# Designing a minibinder for a viral metallopeptidase domain

The target is a PolyVal metallopeptidase superfamily domain protein from Caudoviricetes, the tailed viruses of bacteria and archaea.

Target sequence: MERQELYIEKYDWHILLFLDYSCDYLNEVLDAMDKLKCGSKSYDIAYDNLSSCSINTGLTFSDYISRTSVIVISITNSEKEFLKSYHHELGHCAVHICQFYGIPLEGEEVQYLGQDLVDRTWDIAKIFLCDCDCCKNKRNEKKRDFEGNESHEK

The starting binder, 69 residues long: NKRKELIALIREILDSPEFADAGIFVSDPESATNEQIKSVFEALERQSEDKSSFEELIEKAKKAFKELQ

The site on the target comprises a strand from T60 to D63, the loop after it with Y64 and I65, a stretch including L36, K37, K41 and S42, and a helix bearing H96, Q99 and F100. The binder meets it mainly with a long loop and its second helix.

Every structure and every verdict on binding here comes from computation, not measurement. Each variant is compared with its parent, the best design up to that point.

## The binder's loop and second helix

Are V to N at position 26 and S to H at position 27 likely to harm binding? Yes, the prediction is weaker binding. N26 still touches the target's I65. H27 reaches the backbone of the target's K35 and L36, but gives up serine's side-chain hydrogen bond to D63 and its contact with K37. The binder's D15 also loses its salt bridge to the target's K41. The new bonds apparently do not repay the losses, and the parent stays.

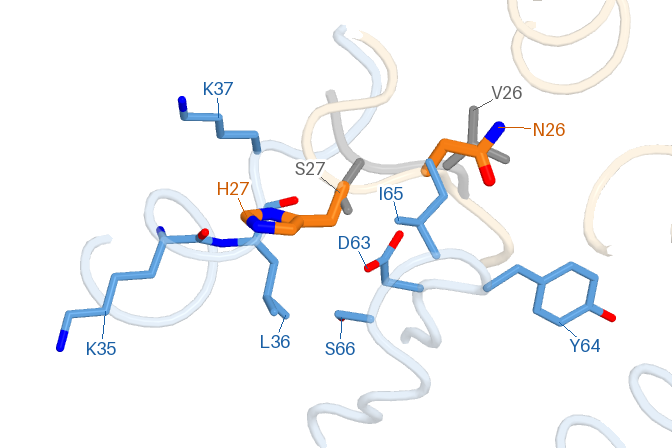
S to H at position 27 and V to N at position 26 near the target's L36, K37, D63 and I65, with old side chains gray, new ones orange and target residues blue. Dashes in these pictures mark polar contacts in a single prediction; a bond that most other predictions lack is treated as absent in the text.

How would binding shift with I to F at position 24 and Q to F at position 47? It would probably weaken sharply, as the variant cannot be placed on the target with confidence. In the parent, I24 rests against the target's Y64 and H96, and Q47 hydrogen-bonds to Y64. Rigid rings may crowd that tyrosine, though either substitution could be responsible.

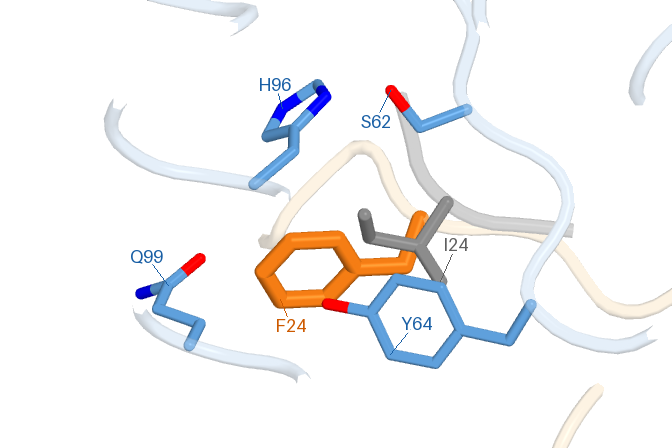
I to F at position 24, with the target's S62, Y64, H96 and Q99.

If the parent acquires D to Y at position 28 and V to I at position 40, which way does binding move? Downward, most likely. Y28 still lies against the target's K37, but without a negative charge it cannot form the salt bridge. I40 keeps valine's partners, the target's Y64 and I65, while the link from the binder's D15 to the target's K41 disappears. Lost charge pairing is a plausible cause.

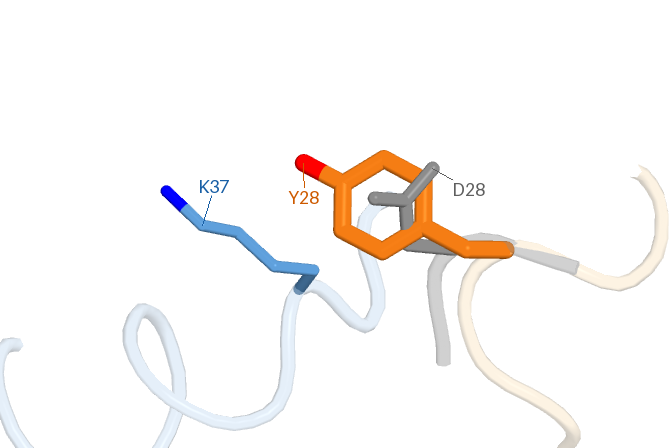
D to Y at position 28, with the target's K37.

Would I to K at position 24 and Q to R at position 36 tighten or loosen the grip? Loosen it greatly, by prediction, and no reliable complex emerges. Lysine brings a charge where isoleucine offers a greasy surface to the target's Y64 and H96. Arginine may be too long to copy glutamine's hydrogen bond to the backbone of the target's I65.

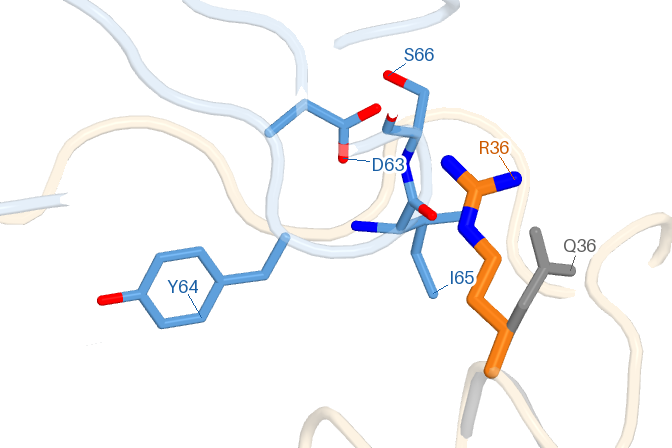
Q to R at position 36, laid onto the parent's pose, with the target's D63, Y64, I65 and S66.

Suppose we introduce D to A at position 28 and Q to I at position 47. What happens to binding? It probably weakens. A28 still touches the target's K37 and I47 its Q99, but the salt bridge to K37 and the hydrogen bond to Y64 are gone. Both neutral replacements for D28 occur in weaker variants, which hints that its charge matters.

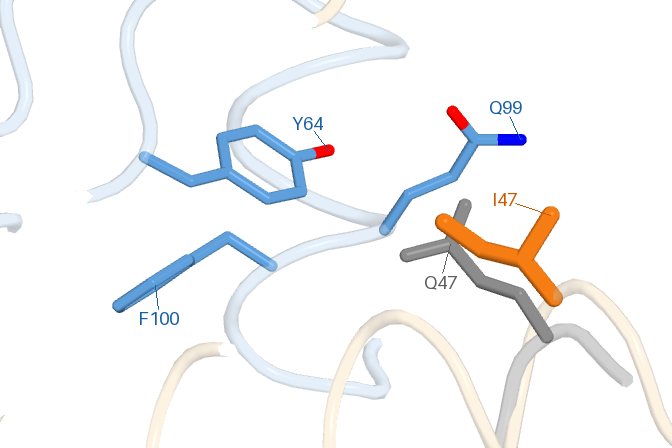
Q to I at position 47, with the target's Y64, Q99 and F100.

Is I to P at position 24, with R to Y at position 46, a gain or a loss? Seemingly a heavy loss, with no trustworthy binding mode. Proline could distort the loop between the binder's G23 and F25, which both bond to the target's strand through their backbones. Tyrosine may also fail to replace arginine's hydrogen bond to the backbone of the target's F100.

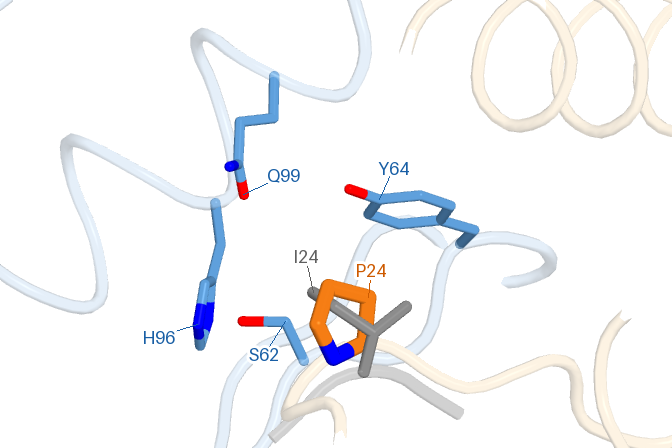
I to P at position 24, with the target's S62, Y64, H96 and Q99.

Are S to Y at position 27 and V to Y at position 40 likely to be harmful? Yes, severely so in the model, which finds no convincing way to dock the variant. The parent's small S27 bonds to the target's D63, and V40 nestles against its Y64 and I65. Either spot may lack room for a tyrosine.

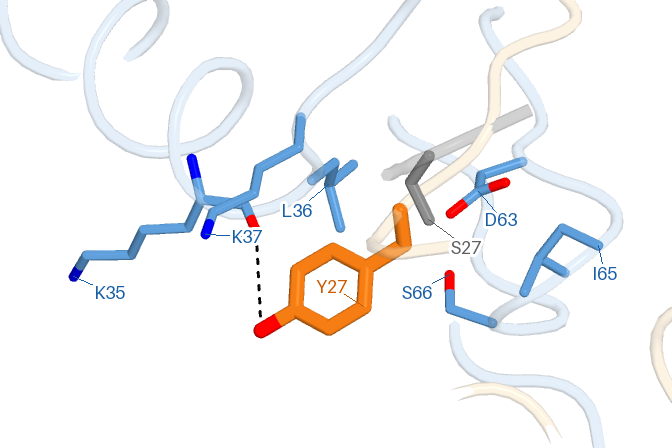
S to Y at position 27, with the target's L36, K37, D63 and I65.

How would binding respond to A to V at position 32 and A to V at position 43? It would likely weaken a great deal. V32 still meets the target's I65 and V43 its Y64 and F100, although the binder's Q47 slips away from the target's Q99. So small a change in contacts hardly explains the drop. Perhaps branched side chains hold the surfaces apart where alanine lets them close.

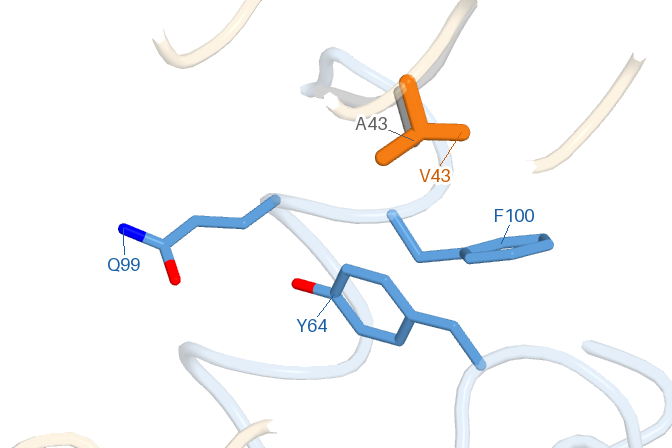
A to V at position 43, with the target's Y64, Q99 and F100.

## Around the target's H96, Q99 and F100

Given S to A at position 39 and E to K at position 49, which way does binding move? Upward, most likely. Position 39 only grazes the target's F100 before and after, and position 49 makes no lasting contact, so the contacts leave the gain unexplained. Alanine may help by favoring the binder's second helix. Both substitutions pass into the new parent.

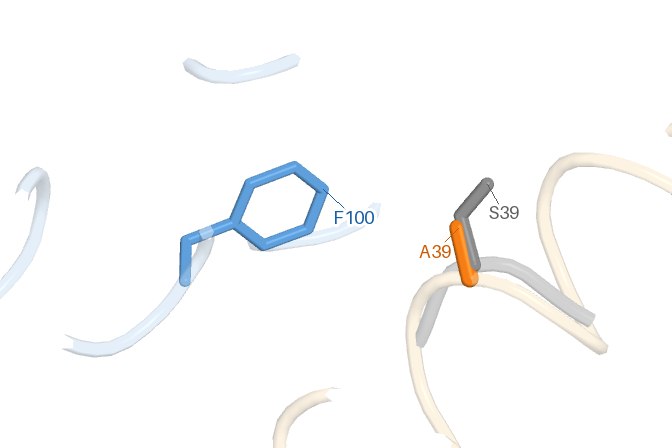
S to A at position 39, with the target's F100.

Would A to P at position 22 and Q to M at position 47 tighten or loosen the grip? Tighten it, the model suggests. P22 gives up alanine's backbone hydrogen bond to the target's H96 and just brushes its I45 and F61, but the binder's D21 now bonds to H96 instead. M47 stays against the target's Q99 and lets go of Y64. Proline may steady the loop in a useful shape. Both substitutions are carried forward.

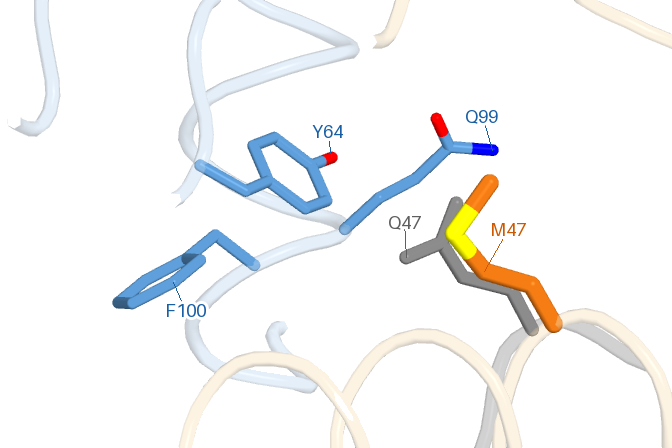
Q to M at position 47, with the target's Y64, Q99 and F100.

## The periphery and the center of the interface

Suppose we make S to T at position 48 and E to A at position 55. What happens to binding? It likely improves. Neither position, one in the second helix and one in the third, holds a steady contact with the target before or after. Any benefit is presumably indirect, through the binder's fold or charge. This variant becomes the parent.

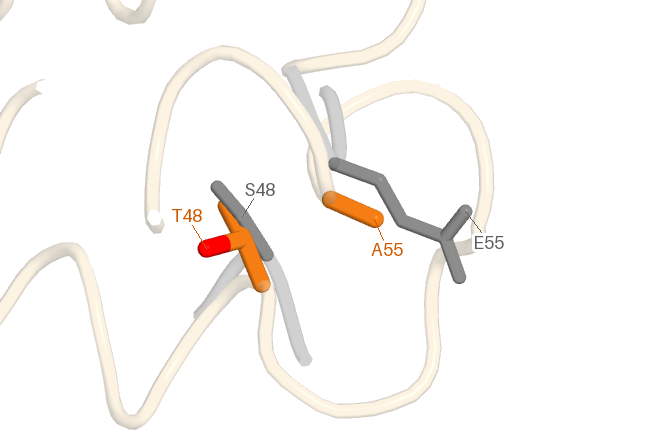
S to T at position 48 and E to A at position 55, with no target residue close enough to draw.

Is P to F at position 22, with F to D at position 25, a gain or a loss? Seemingly a large loss. The ring of F25 lies among the target's L36, C38, S42, F61, S62 and D63. Aspartate keeps the backbone pairing and bonds to the target's G39 and S42, but loses the contacts with L36 and C38, probably leaving a largely nonpolar hollow underfilled. F22 meets the target's H96 and Q99, while the binder's D21 loses its bond to H96.

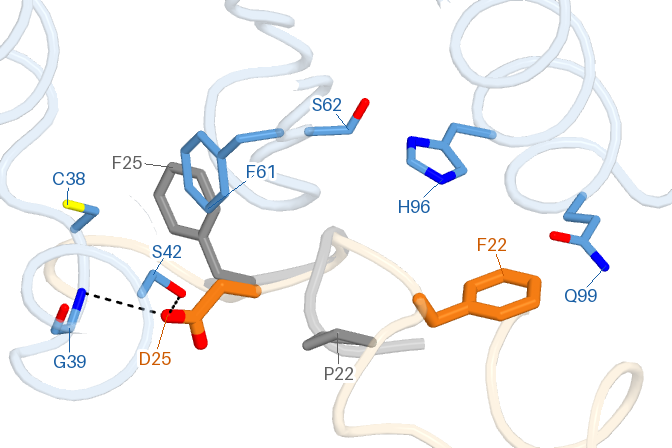
F to D at position 25 and P to F at position 22, with the target's C38, G39, S42, F61, H96 and Q99.

Are Q to M at position 36 and A to Y at position 43 likely to hurt binding? Yes, the expected loss is large. Methionine cannot make glutamine's hydrogen bond to the backbone of the target's I65, and only skims that residue. Y43 keeps the target's Y64 but trades F100 for Q99, and the binder's M47 loses Q99. As with valine, extra bulk at position 43 may push the helix out of place.

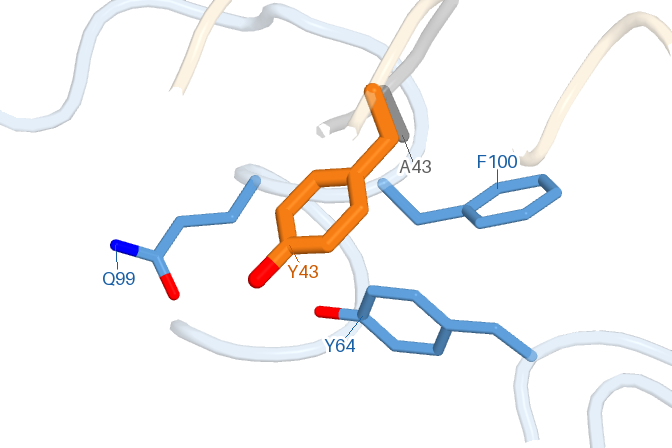
A to Y at position 43, with the target's Y64, Q99 and F100.

How would binding shift with I to S at position 24 and F to Y at position 25? It would probably fall steeply. S24 hydrogen-bonds to the target's Y64 and H96 but offers far less nonpolar surface, and Y25 loses touch with the target's L36. The binder's D28 and Q36 also lose their polar links to the target. Added hydroxyls seem a poor exchange for close hydrophobic fit.

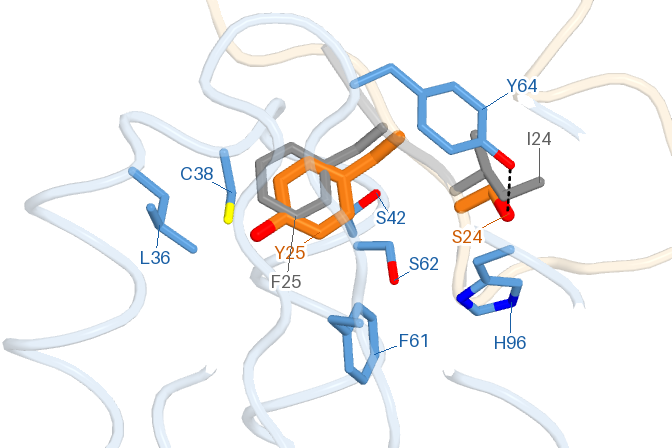
F to Y at position 25 and I to S at position 24, with the target's L36, C38, F61, Y64 and H96.

## The rim of the site and the strand edge

If the parent takes D to L at position 21 and A to S at position 39, where does binding go? Downward, most likely. Leucine cannot keep aspartate's hydrogen bond to the target's H96 and only glances off its Q99. S39 touches the target's F100 as alanine does, but undoes part of an earlier gain, so either substitution could contribute.

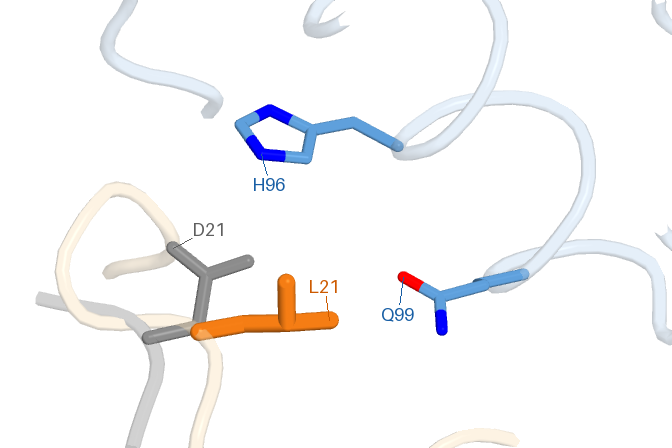
D to L at position 21, with the target's H96 and Q99.

Would L to A at position 9 and M to Q at position 47 tighten or loosen the grip? Probably neither, and the parent is kept. Position 9, in the first helix, has no stable contact with the target. Q47 regains the hydrogen bond to the target's Y64 and still touches Q99. This hints that the earlier gain owes more to P22 than to M47, though the change at position 9 blurs the comparison.

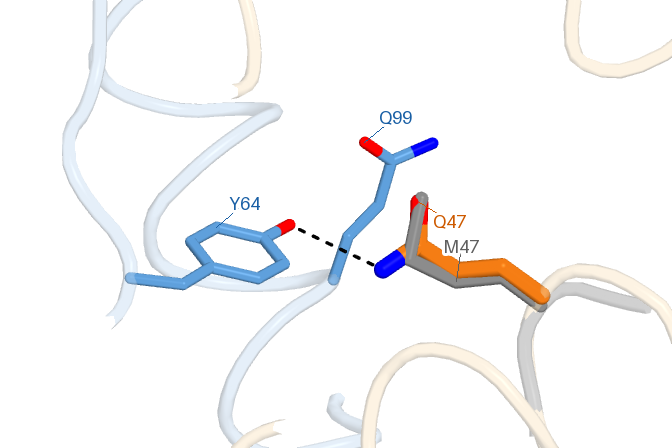
M to Q at position 47, with the target's Y64 and Q99.

Suppose we introduce A to D at position 43 and M to A at position 47. What happens to binding? It probably weakens drastically, and the model settles on no dependable complex. Aspartate would put a charge against the target's Y64 and F100, where shedding its water should be costly. A47 is probably too short to reach the target's Q99.

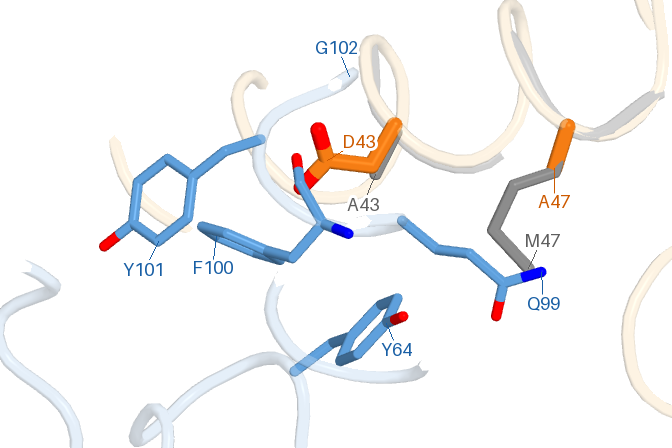
A to D at position 43 and M to A at position 47, laid onto the parent's pose, with the target's Y64, Q99 and F100.

Is G to A at position 23, with T to S at position 33, a gain or a loss? Seemingly a loss. A23 keeps the backbone hydrogen bond to the target's S62 and adds contact with its F61, while position 33 stays off the interface. The contacts show no clear cause, but the loop may need a backbone shape that glycine adopts more easily.

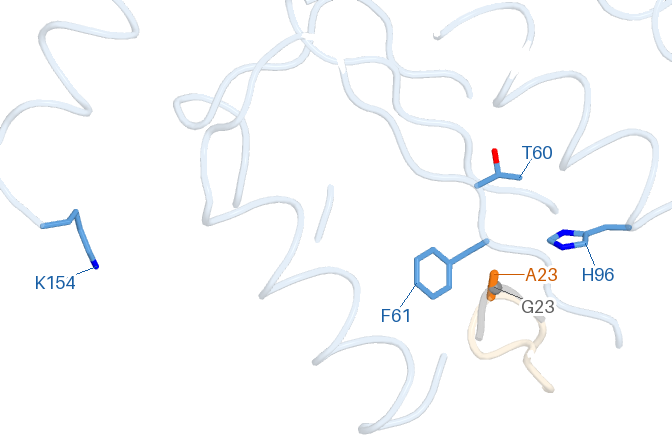
G to A at position 23, with the target's T60, F61 and H96.

## What the target asks of a binder

The best design carries A to P at position 22, S to A at 39, Q to M at 47, S to T at 48, E to K at 49 and E to A at 55. It is predicted to bind far better than the start, with a confidently modelled interface.

Its sequence: NKRKELIALIREILDSPEFADPGIFVSDPESATNEQIKAVFEALERMTKDKSSFAELIEKAKKAFKELQ

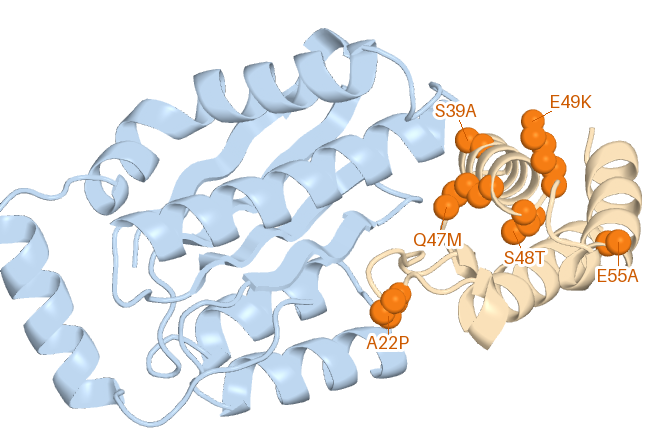
The final complex, with the target pale blue, the binder pale orange and side chains that differ from the start as orange spheres.

Because substitutions come in pairs, the preference at any one position remains an inference. The predictions favor a binder loop that pairs its backbone with the target's S62 and Y64, with glycine at position 23, isoleucine at 24 against Y64 and H96, and phenylalanine at 25 between L36 and F61. Around that core they favor polar partners: the binder's D21 for the target's H96, S27 for D63, D28 for K37 and D15 for K41.

On the binder's second helix, they favor compact nonpolar residues, A39, V40 and A43, against the target's Y64, I65 and F100, with the binder's Q36 and R46 bonding to the target's backbone. Position 47 appears to accept methionine or glutamine.

The predicted gains all leave the loop's core intact and come with changes at the edge of the interface or beyond it. The predictions argue against replacing the binder's I24 or F25, adding bulk or charge at position 43, placing large rings at 27 or 40, and removing the negative charge at 28.